Scientist: The binder covers a patch of helices and adjoining loops on a helix-turn-helix domain-containing protein, where hydrophobic side chains lie among threonines and positively charged residues.

The target's sequence is: MSEELAIARRAVQLYAETHPRPVHVTQTQAAEMLGITARTVHTLVRTGKLKLNGLGRIPIAQIDELIAARNA

The starting binder is a nanobody (VHH): QVQLVESVGGLVQPGDSLRLSCAASGPGFSKYDFAWFRQVPGKEREFVSHILFGVITNYADSVEGRFTISRDSAKRTVYLQMNTLAPEDTAAYYCAASNLKHLDMDDPESYNSWGQGTLVTVSS

Predicted complex (target, then binder):
């Protein structure tokens, strides 16, 4: 393994260890974070109440907005 | 837990509108998700509408476009605006609330607080 590759790999590892939550999540992960069933999340996606990104995942900002609204 | 009291329903004609209200008392109003269910005697309770996180609304297919659920946090009240009523909407209407995890919002067992029910009759 080249020295540059080893350094890059270590930098990625350190970044992942010290940096925040993923930018987007699966529907199953969203269900757990919101305290609702996966079936309910699928319904919210199907009816357009939760939006999927181009990767078929839910941007975590939507999750944060809902949690904040509940706590307001 | 919140306590829920529905407004008085009524007898109306087909095509009429009626607004139900559900007054919630007790702590934690903003932490609850709310729903309306209805029940015809001899049948199971049927999902009508919910409002989740205070902002997300969904409706049963049979009422979508005619009914609107809303919430007023200052008055601690949830509403169901029912427009274009038809005889098939005749039922006892129940307000429900949940602060439980793993909420399955069209399942009555997901709700841990219920109003006493109010009768809405649409003449045929």
């Amino acid at each position: 393994m080249s020295e540059e590759l080893a350094i890059a790999r270590r930098a990625v590892q350190l970044y992942a260890e010290t940096h925040p939550r993923p930018v987007h999540v699966t529907q199953t992960q969203a269900a757990e974070m919101l305290g609702i069933t996966a079936r309910t999340v699928h319904t919210l996606v199907r009816t357009g109440k939760l939006k999927l990104n181009g990767l078929g995942r839910i941007p975590i900002a939507q999750i944060d907005e809902l949690i904040a609204a509940r706590n307001a | 837990q919140v306590q829920l009291v529905e407004s008085v329903g009524g007898l109306v004609q087909p095509g009429d509108s009626l607004r139900l209200s559900c007054a919630a008392s007790g702590p934690g109003f903003s932490k609850y998700d709310f729903a309306w269910f209805r029940q015809v005697p001899g049948k199971e309770r049927e999902f009508v509408s919910h409002i989740l996180f205070g902002v997300i609304t969904n409706y049963a297919d049979s009422v979508e476009g005619r009914f609107t659920i809303s919430r007023d946090s200052a008055k601690r009240t949830v509403y169901l605006q029912m427009n274009t009523l038809a005889p098939e909407d005749t039922a006892a209407y129940y307000c429900a609330a949940s602060n439980l995890k793993h909420l399955d919002m069209d399942d009555p067992e997901s709700y841990n607080s219920w109003g006493q029910g109010t009768l809405v009759t649409v003449s045929s």

Numbering runs sequentially along each chain, rather than by an antibody scheme. How do the two meet?

Colleague: All structures and effects on binding here are computed, with none measured in an assay. In the binder's first recognition loop, CDR1, Asp33 forms a salt bridge with target Arg70. In CDR2, Phe53 and Ile56 cover a patch around target Leu66. CDR3 pairs its backbone with that of target Gly35 and Thr37, while its Asp104 and Asp106 form salt bridges with target Arg39.

Scientist: What happens with the binder edits F53Y+D106Y?

Colleague: The mutant is predicted to improve binding and becomes the working design. Tyr53 keeps the phenylalanine's contacts with target Leu34, Leu66 and Arg70, reaches Ile67, and hydrogen-bonds to the Leu34 backbone through its added hydroxyl. Tyr106 gives up the salt bridge to lie against target Arg39 and hydrogen-bond to Thr43. Either edit could account for the gain.

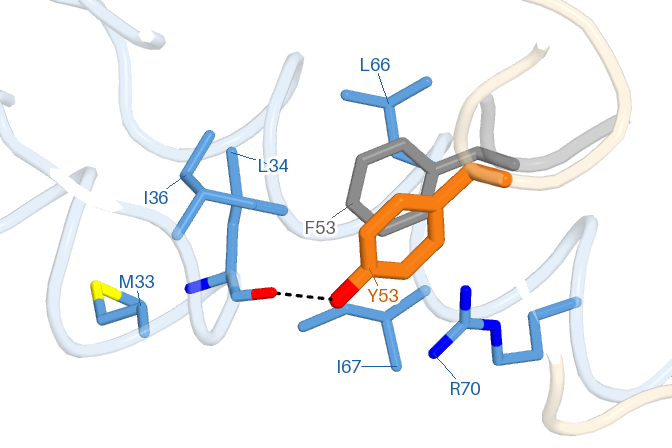
F53Y is shown near target Leu34, Leu66, Ile67 and Arg70, with the old side chain gray, the new one orange and target residues blue. Here and below, any dashes link polar atoms that lie close in one sampled model; the discussion ignores those that don't recur across predictions.

Scientist: What about I56Y, in CDR2?

Colleague: That is computed to be unfavorable, so Ile56 stays. The tyrosine retains isoleucine's contacts with target Lys49 and Leu66, adding Leu44 and a hydrogen bond to the Lys49 backbone. These contacts don't explain the setback, though a rigid ring may be harder to accommodate here.

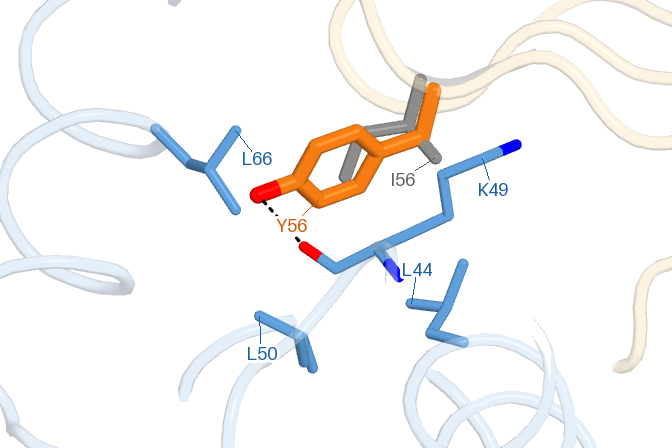
I56Y is shown among target Leu44, Lys49, Leu50 and Leu66.

Scientist: How does S30R+I56L fare?

Colleague: It is predicted to stabilize the complex, and both edits join the working design. Leu56, branched differently from isoleucine, reaches target Leu44 as well as Lys49 and Leu66. Nearby, binder Thr57 and Asn58 gain hydrogen bonds to target Lys49 and Thr47, respectively. In CDR1, Ser30 only grazes target Arg70, and Arg30 likewise just skims Ala69, Arg70 and Ala72. The contact changes center on CDR2, but neither edit is isolated.

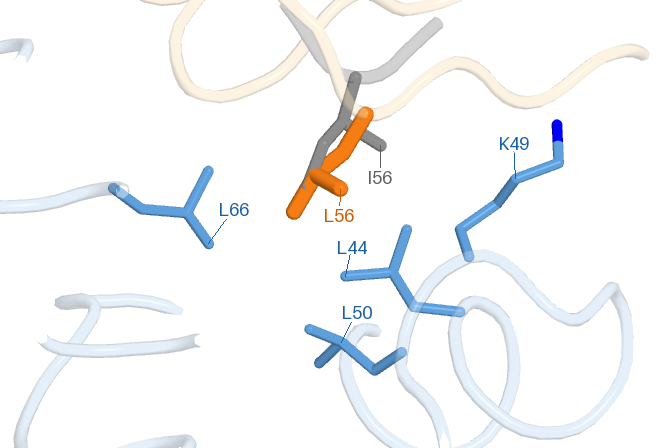
I56L is shown with target Leu44, Lys49, Leu50 and Leu66.

Scientist: And H102G, in CDR3?

Colleague: It is predicted to impair binding severely and is discarded. Gly102 keeps the histidine's backbone hydrogen bond to target Gly35, but binder Leu103 loses its backbone pairing with target Gly35 and Thr37 and its contact with Ile36. Glycine's flexibility probably loosens the loop, so a side chain can matter even where the backbone makes the contact.

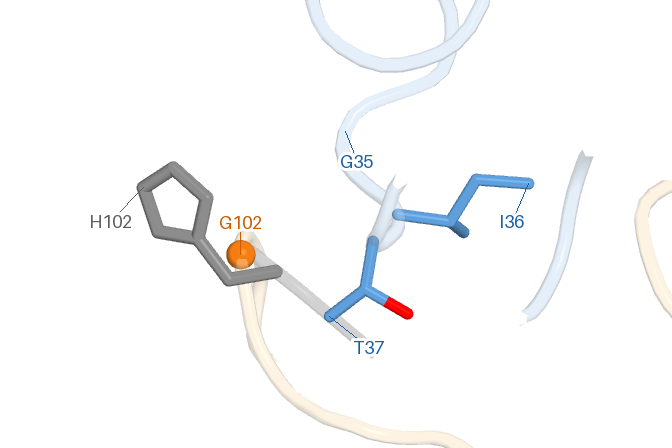
H102G is shown beside target Gly35, Ile36 and Thr37.

Scientist: What does Y32E+D104M do?

Colleague: This mutant is computed to be highly unfavorable, with no reliable placement on the target. In the working design, Tyr32 of CDR1 just brushes target Arg70, while Asp104 pairs with target Arg39. Methionine cannot form that salt bridge, and glutamate puts another negative charge beside binder Asp33. Either could be responsible, and neither is kept.

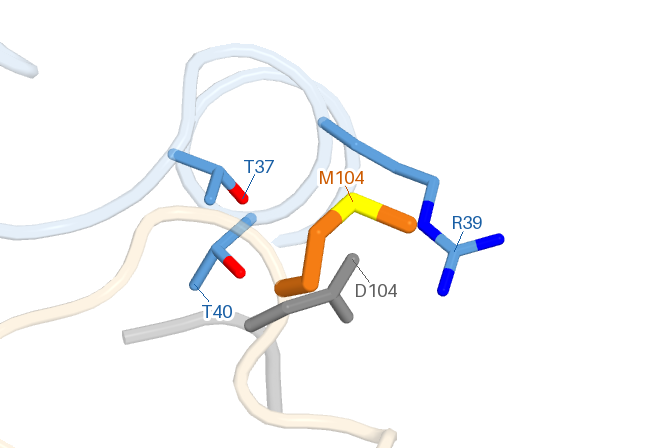
D104M is laid onto the earlier design's pose near target Thr37, Arg39 and Thr40.

Scientist: Suppose CDR3 takes L103S+D104Q.

Colleague: The pair is predicted to destabilize the complex greatly and is dropped. Its binding arrangement is uncertain, so only the old contacts guide us. Serine would offer target Ile36 much less hydrophobic surface than Leu103 does, and glutamine lacks the charge that Asp104 presents to target Arg39.

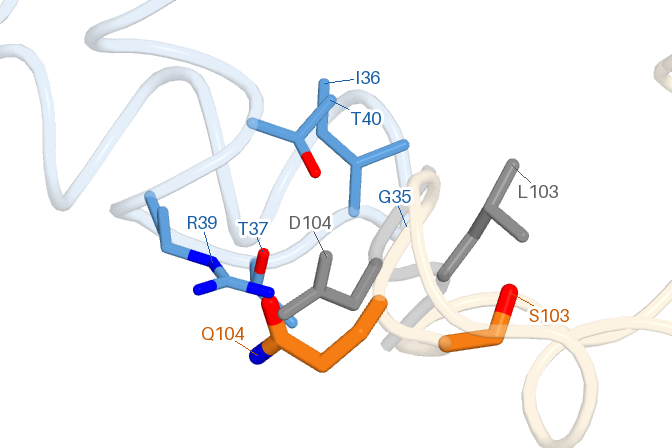
L103S+D104Q is overlaid on the earlier design's pose beside target Ile36, Thr37 and Arg39.

Scientist: What comes of N58R+L100F?

Colleague: It is predicted to impair binding sharply, leaving the working design unchanged. Asn58 hydrogen-bonds to target Thr47, and Leu100 in CDR3 lies at the fringe, by target Gly35. Arginine might be repelled by target Lys49, or phenylalanine might disturb CDR3, but the mutant's structure is too uncertain to tell.

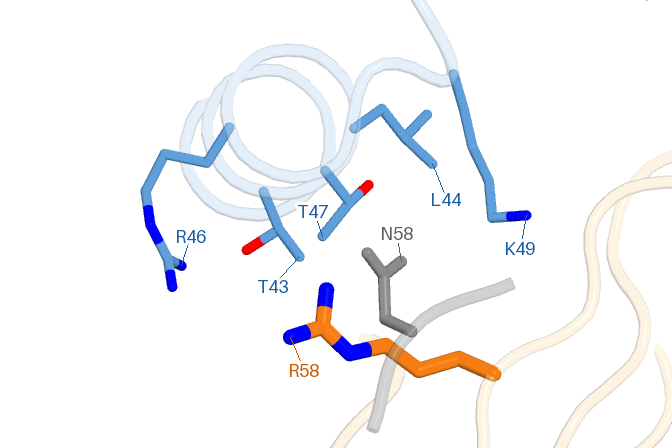
N58R is shown near target Arg46, Thr47 and Lys49.

Scientist: How about Y53D+M105N?

Colleague: That is computed to be strongly unfavorable and is set aside, with no dependable model of the complex. Aspartate would replace the ring resting on target Leu34, Leu66 and Ile67 with a charge that is costly to bury. Asparagine makes the CDR3 side chain facing target Thr40 and Thr43 shorter and polar. Their shares of the loss are unknown.

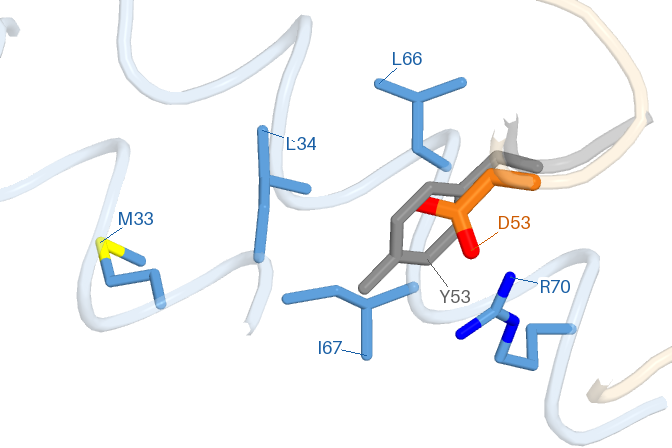
Y53D is laid onto the earlier design's pose among target Leu34, Leu66, Ile67 and Arg70.

Scientist: What is the effect of K31P, in CDR1?

Colleague: This edit is predicted to destabilize the complex markedly, so Lys31 stays. Its hydrogen bond to target Asn71 disappears, and proline makes only glancing contact with target Arg70. Proline also restricts the backbone and lacks an amide hydrogen, so it may distort the loop.

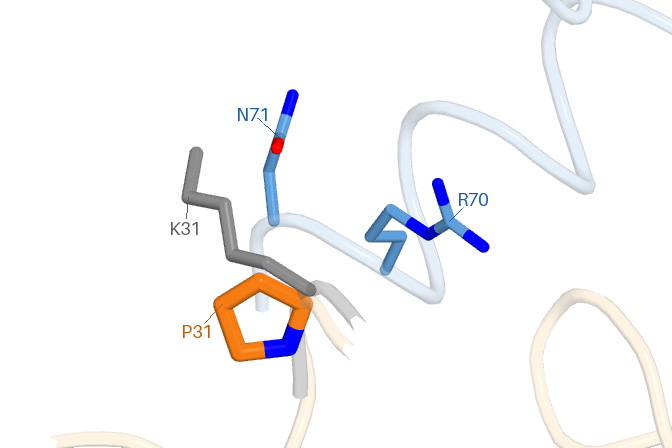
K31P is shown beside target Arg70 and Asn71.

Scientist: And Y53E+L56K, both in CDR2?

Colleague: The mutant is computed to be very unfavorable and is not kept. It settles into no trustworthy position on the target. Tyr53 and Leu56 together cover target Leu34, Leu44, Leu66 and Ile67, and charged replacements would probably be poorly compensated for shedding water against that greasy surface.

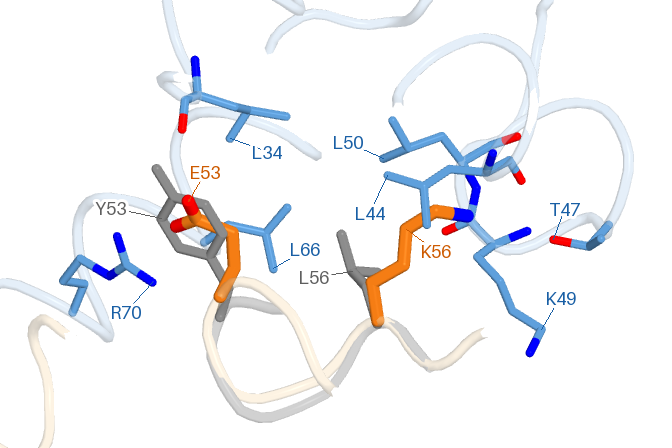
Y53E+L56K is overlaid on the earlier design's pose near target Leu34, Leu44, Lys49 and Leu66.

Scientist: Where does L56I+L103M leave things?

Colleague: It is computed to be roughly neutral, so the working design keeps both leucines. Ile56 loses target Leu44, and Met103 loses target Ile36 while preserving the backbone pairing with Gly35 and Thr37. Binder Thr57 and Asn58 lose hydrogen bonds, whereas Asp104 gains one to target Thr37 and binder Tyr106 settles against target Thr43. These changes may offset each other.

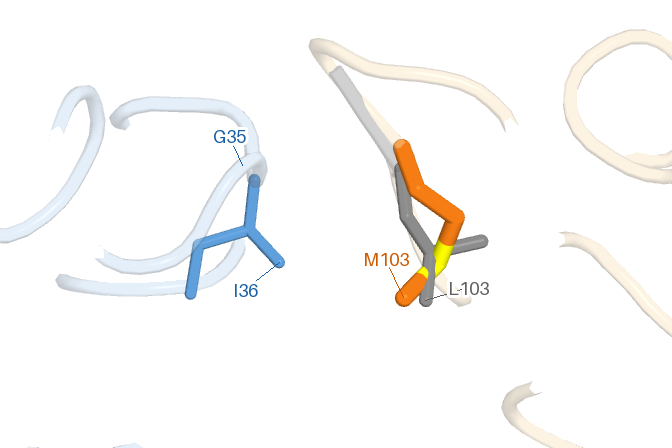
L103M is shown next to target Gly35 and Ile36.

Scientist: What is the result of K31W+N58W?

Colleague: The pair is predicted to destabilize the complex severely, and neither edit is carried forward. In the working design, Lys31 of CDR1 hydrogen-bonds to target Asn71, and Asn58 of CDR2 to target Thr47. Bulky tryptophan rings may break these polar contacts or crowd their surroundings, but the mutant cannot be placed reliably, and neither edit can be singled out.

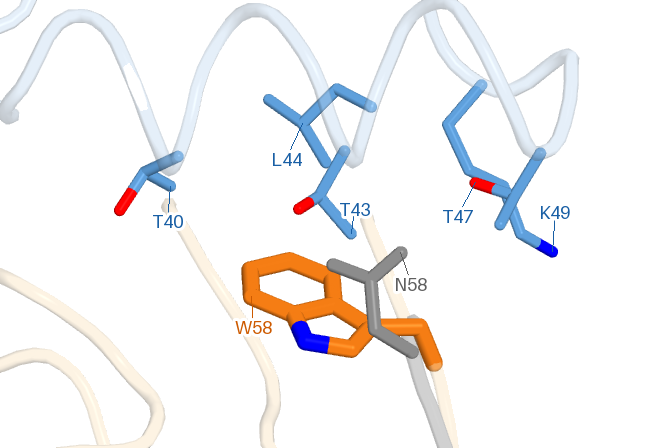
N58W is shown near target Thr43, Leu44, Thr47 and Lys49.

Scientist: What about R30Y?

Colleague: It is predicted to impair binding, and Arg30 remains. Arginine lightly touches target Ala69, Arg70 and Ala72, while tyrosine brushes only Arg70. Such faint contacts explain little, although a flexible, positive side chain may better suit the carboxyl end of this target helix.

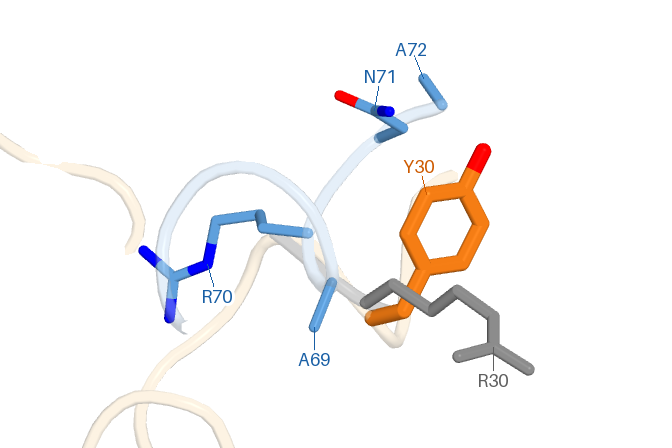
R30Y is shown with target Ala69, Arg70, Asn71 and Ala72.

Scientist: Y53F+Y106D restores two starting residues. What follows?

Colleague: The reversal is predicted to destabilize the complex, so both tyrosines stay. Phe53 loses the hydrogen bond to target Leu34 and the contact with Ile67, while Asp106 trades packing against target Arg39 for a salt bridge. This agrees with the first mutant, but again leaves the two positions unseparated.

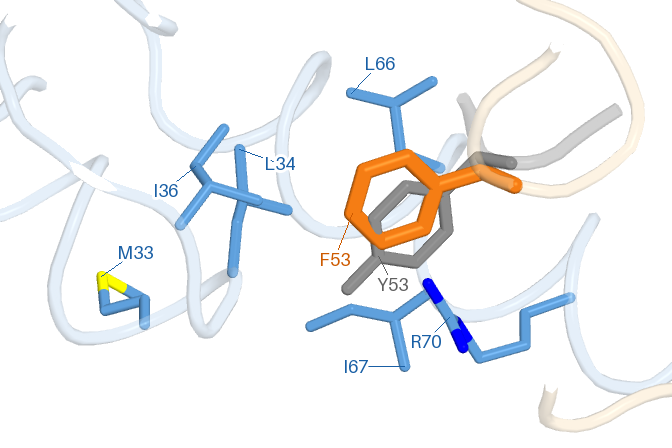
Y53F is shown among target Leu34, Leu66, Ile67 and Arg70.

Scientist: What does M105A do in CDR3?

Colleague: It is predicted to improve binding greatly and enters the working design. Alanine gives up methionine's packing against target Thr40 and Thr43 but keeps the backbone hydrogen bond to Thr40. Binder Tyr106 now rests on both threonines, and Leu56 reaches target Leu50, although binder Leu103 loses its hydrogen bond to target Thr40. Removing bulk plausibly lets the surrounding residues fit more closely.

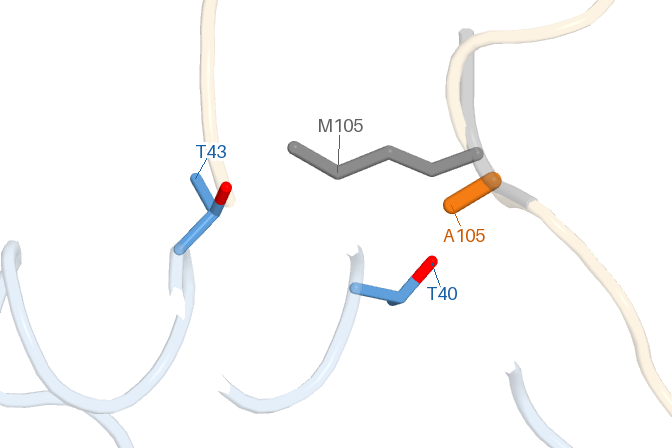
M105A is shown facing target Thr40 and Thr43.

Scientist: And A105L at that same position?

Colleague: Leucine is computed to be unfavorable, so Ala105 stays. It keeps the backbone hydrogen bond and adds packing against target Thr40, but contacts shift elsewhere. Some form, while binder Arg30 loses a hydrogen bond to target Ala69, and binder Thr57 its backbone bond to target Lys49. Together with methionine's result, this suggests that space here is limited.

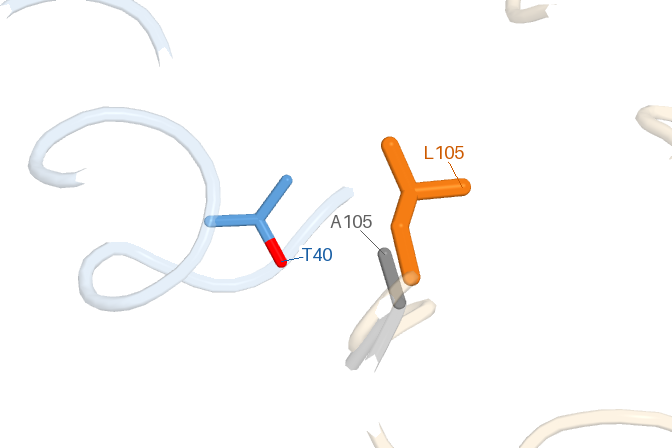
A105L is shown beside target Thr40.

Scientist: How does L52E+L100S turn out?

Colleague: It is predicted to destabilize the complex substantially and is rejected. Leu52 in CDR2 rests against target Ile36, which glutamate hardly reaches. Ser100, like leucine, only skims target Gly35, but binder His102 loses its backbone bond to that glycine. A charge beside hydrophobic Ile36 is a plausible cause, though the serine may also unsettle CDR3.

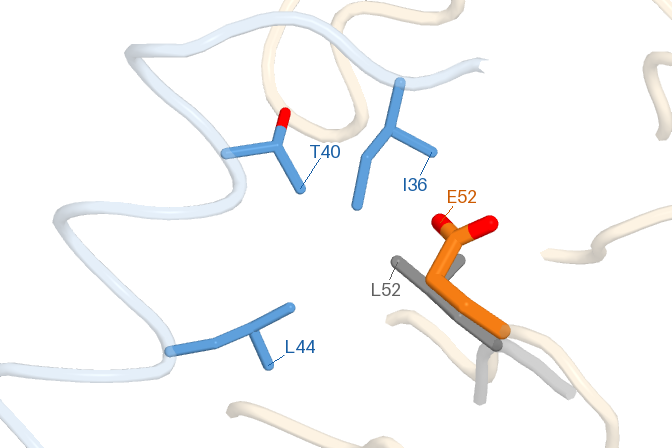
L52E is shown near target Ile36, Thr40 and Leu44.

Scientist: What happens with N58S+L103F?

Colleague: This mutant is predicted to impair binding and is not adopted. The shorter Ser58 loses asparagine's hydrogen bond and packing with target Thr47. Phe103 keeps leucine's backbone pairing and contact with target Ile36, but binder Leu52 loses its own contact with Ile36. Either the missing Thr47 interaction or crowding by the ring could contribute.

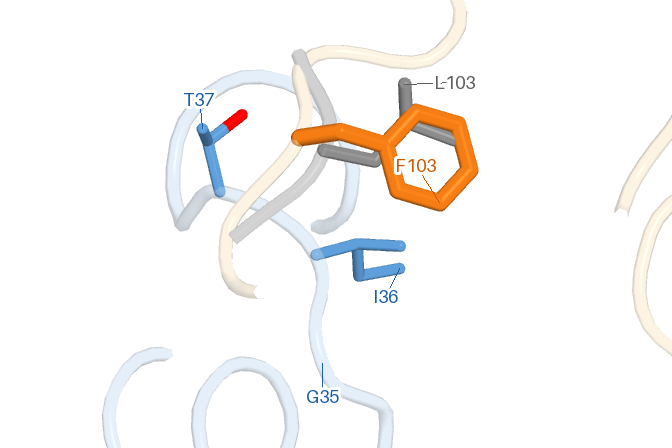
L103F is shown with target Gly35, Ile36 and Thr37.

Scientist: Which design comes out best overall?

Colleague: The working design carrying S30R+F53Y+I56L+M105A+D106Y. It is predicted to bind far better than the starting nanobody, and its interface is modelled with confidence.

Its sequence is: QVQLVESVGGLVQPGDSLRLSCAASGPGFRKYDFAWFRQVPGKEREFVSHILYGVLTNYADSVEGRFTISRDSAKRTVYLQMNTLAPEDTAAYYCAASNLKHLDAYDPESYNSWGQGTLVTVSS

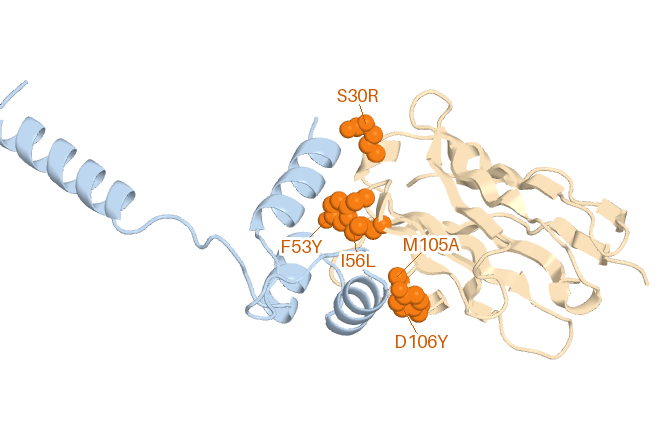
The whole final complex is shown with the target pale blue, the binder pale orange and side chains that differ from the start as orange spheres.

Scientist: So what does this target want from a binder?

Colleague: The predictions favor hydrophobic CDR2 side chains over the target's nonpolar patch: Leu52 against target Ile36, Tyr53 against target Leu34, Leu66 and Ile67, and an aliphatic residue at binder position 56. Polar contacts border them, with binder Asn58 meeting target Thr47, binder Asp33 meeting target Arg70, and binder Arg30 reaching the backbone of target Ala69.

In CDR3, they favor backbone pairing from His102 and Leu103 to the target's Gly35 to Thr37 loop. Next come an acidic residue at binder position 104 for target Arg39, a small alanine at 105, and a tyrosine at 106 lying across target Arg39, Thr40 and Thr43.

Single edits argue against glycine at binder position 102, proline at 31, tyrosine at 30 or 56, and bulk at 105. With less certainty, since the evidence comes from paired edits, the predictions also disfavor charges at 52, 53 and 56 and the replacement of Asn58 or Asp104.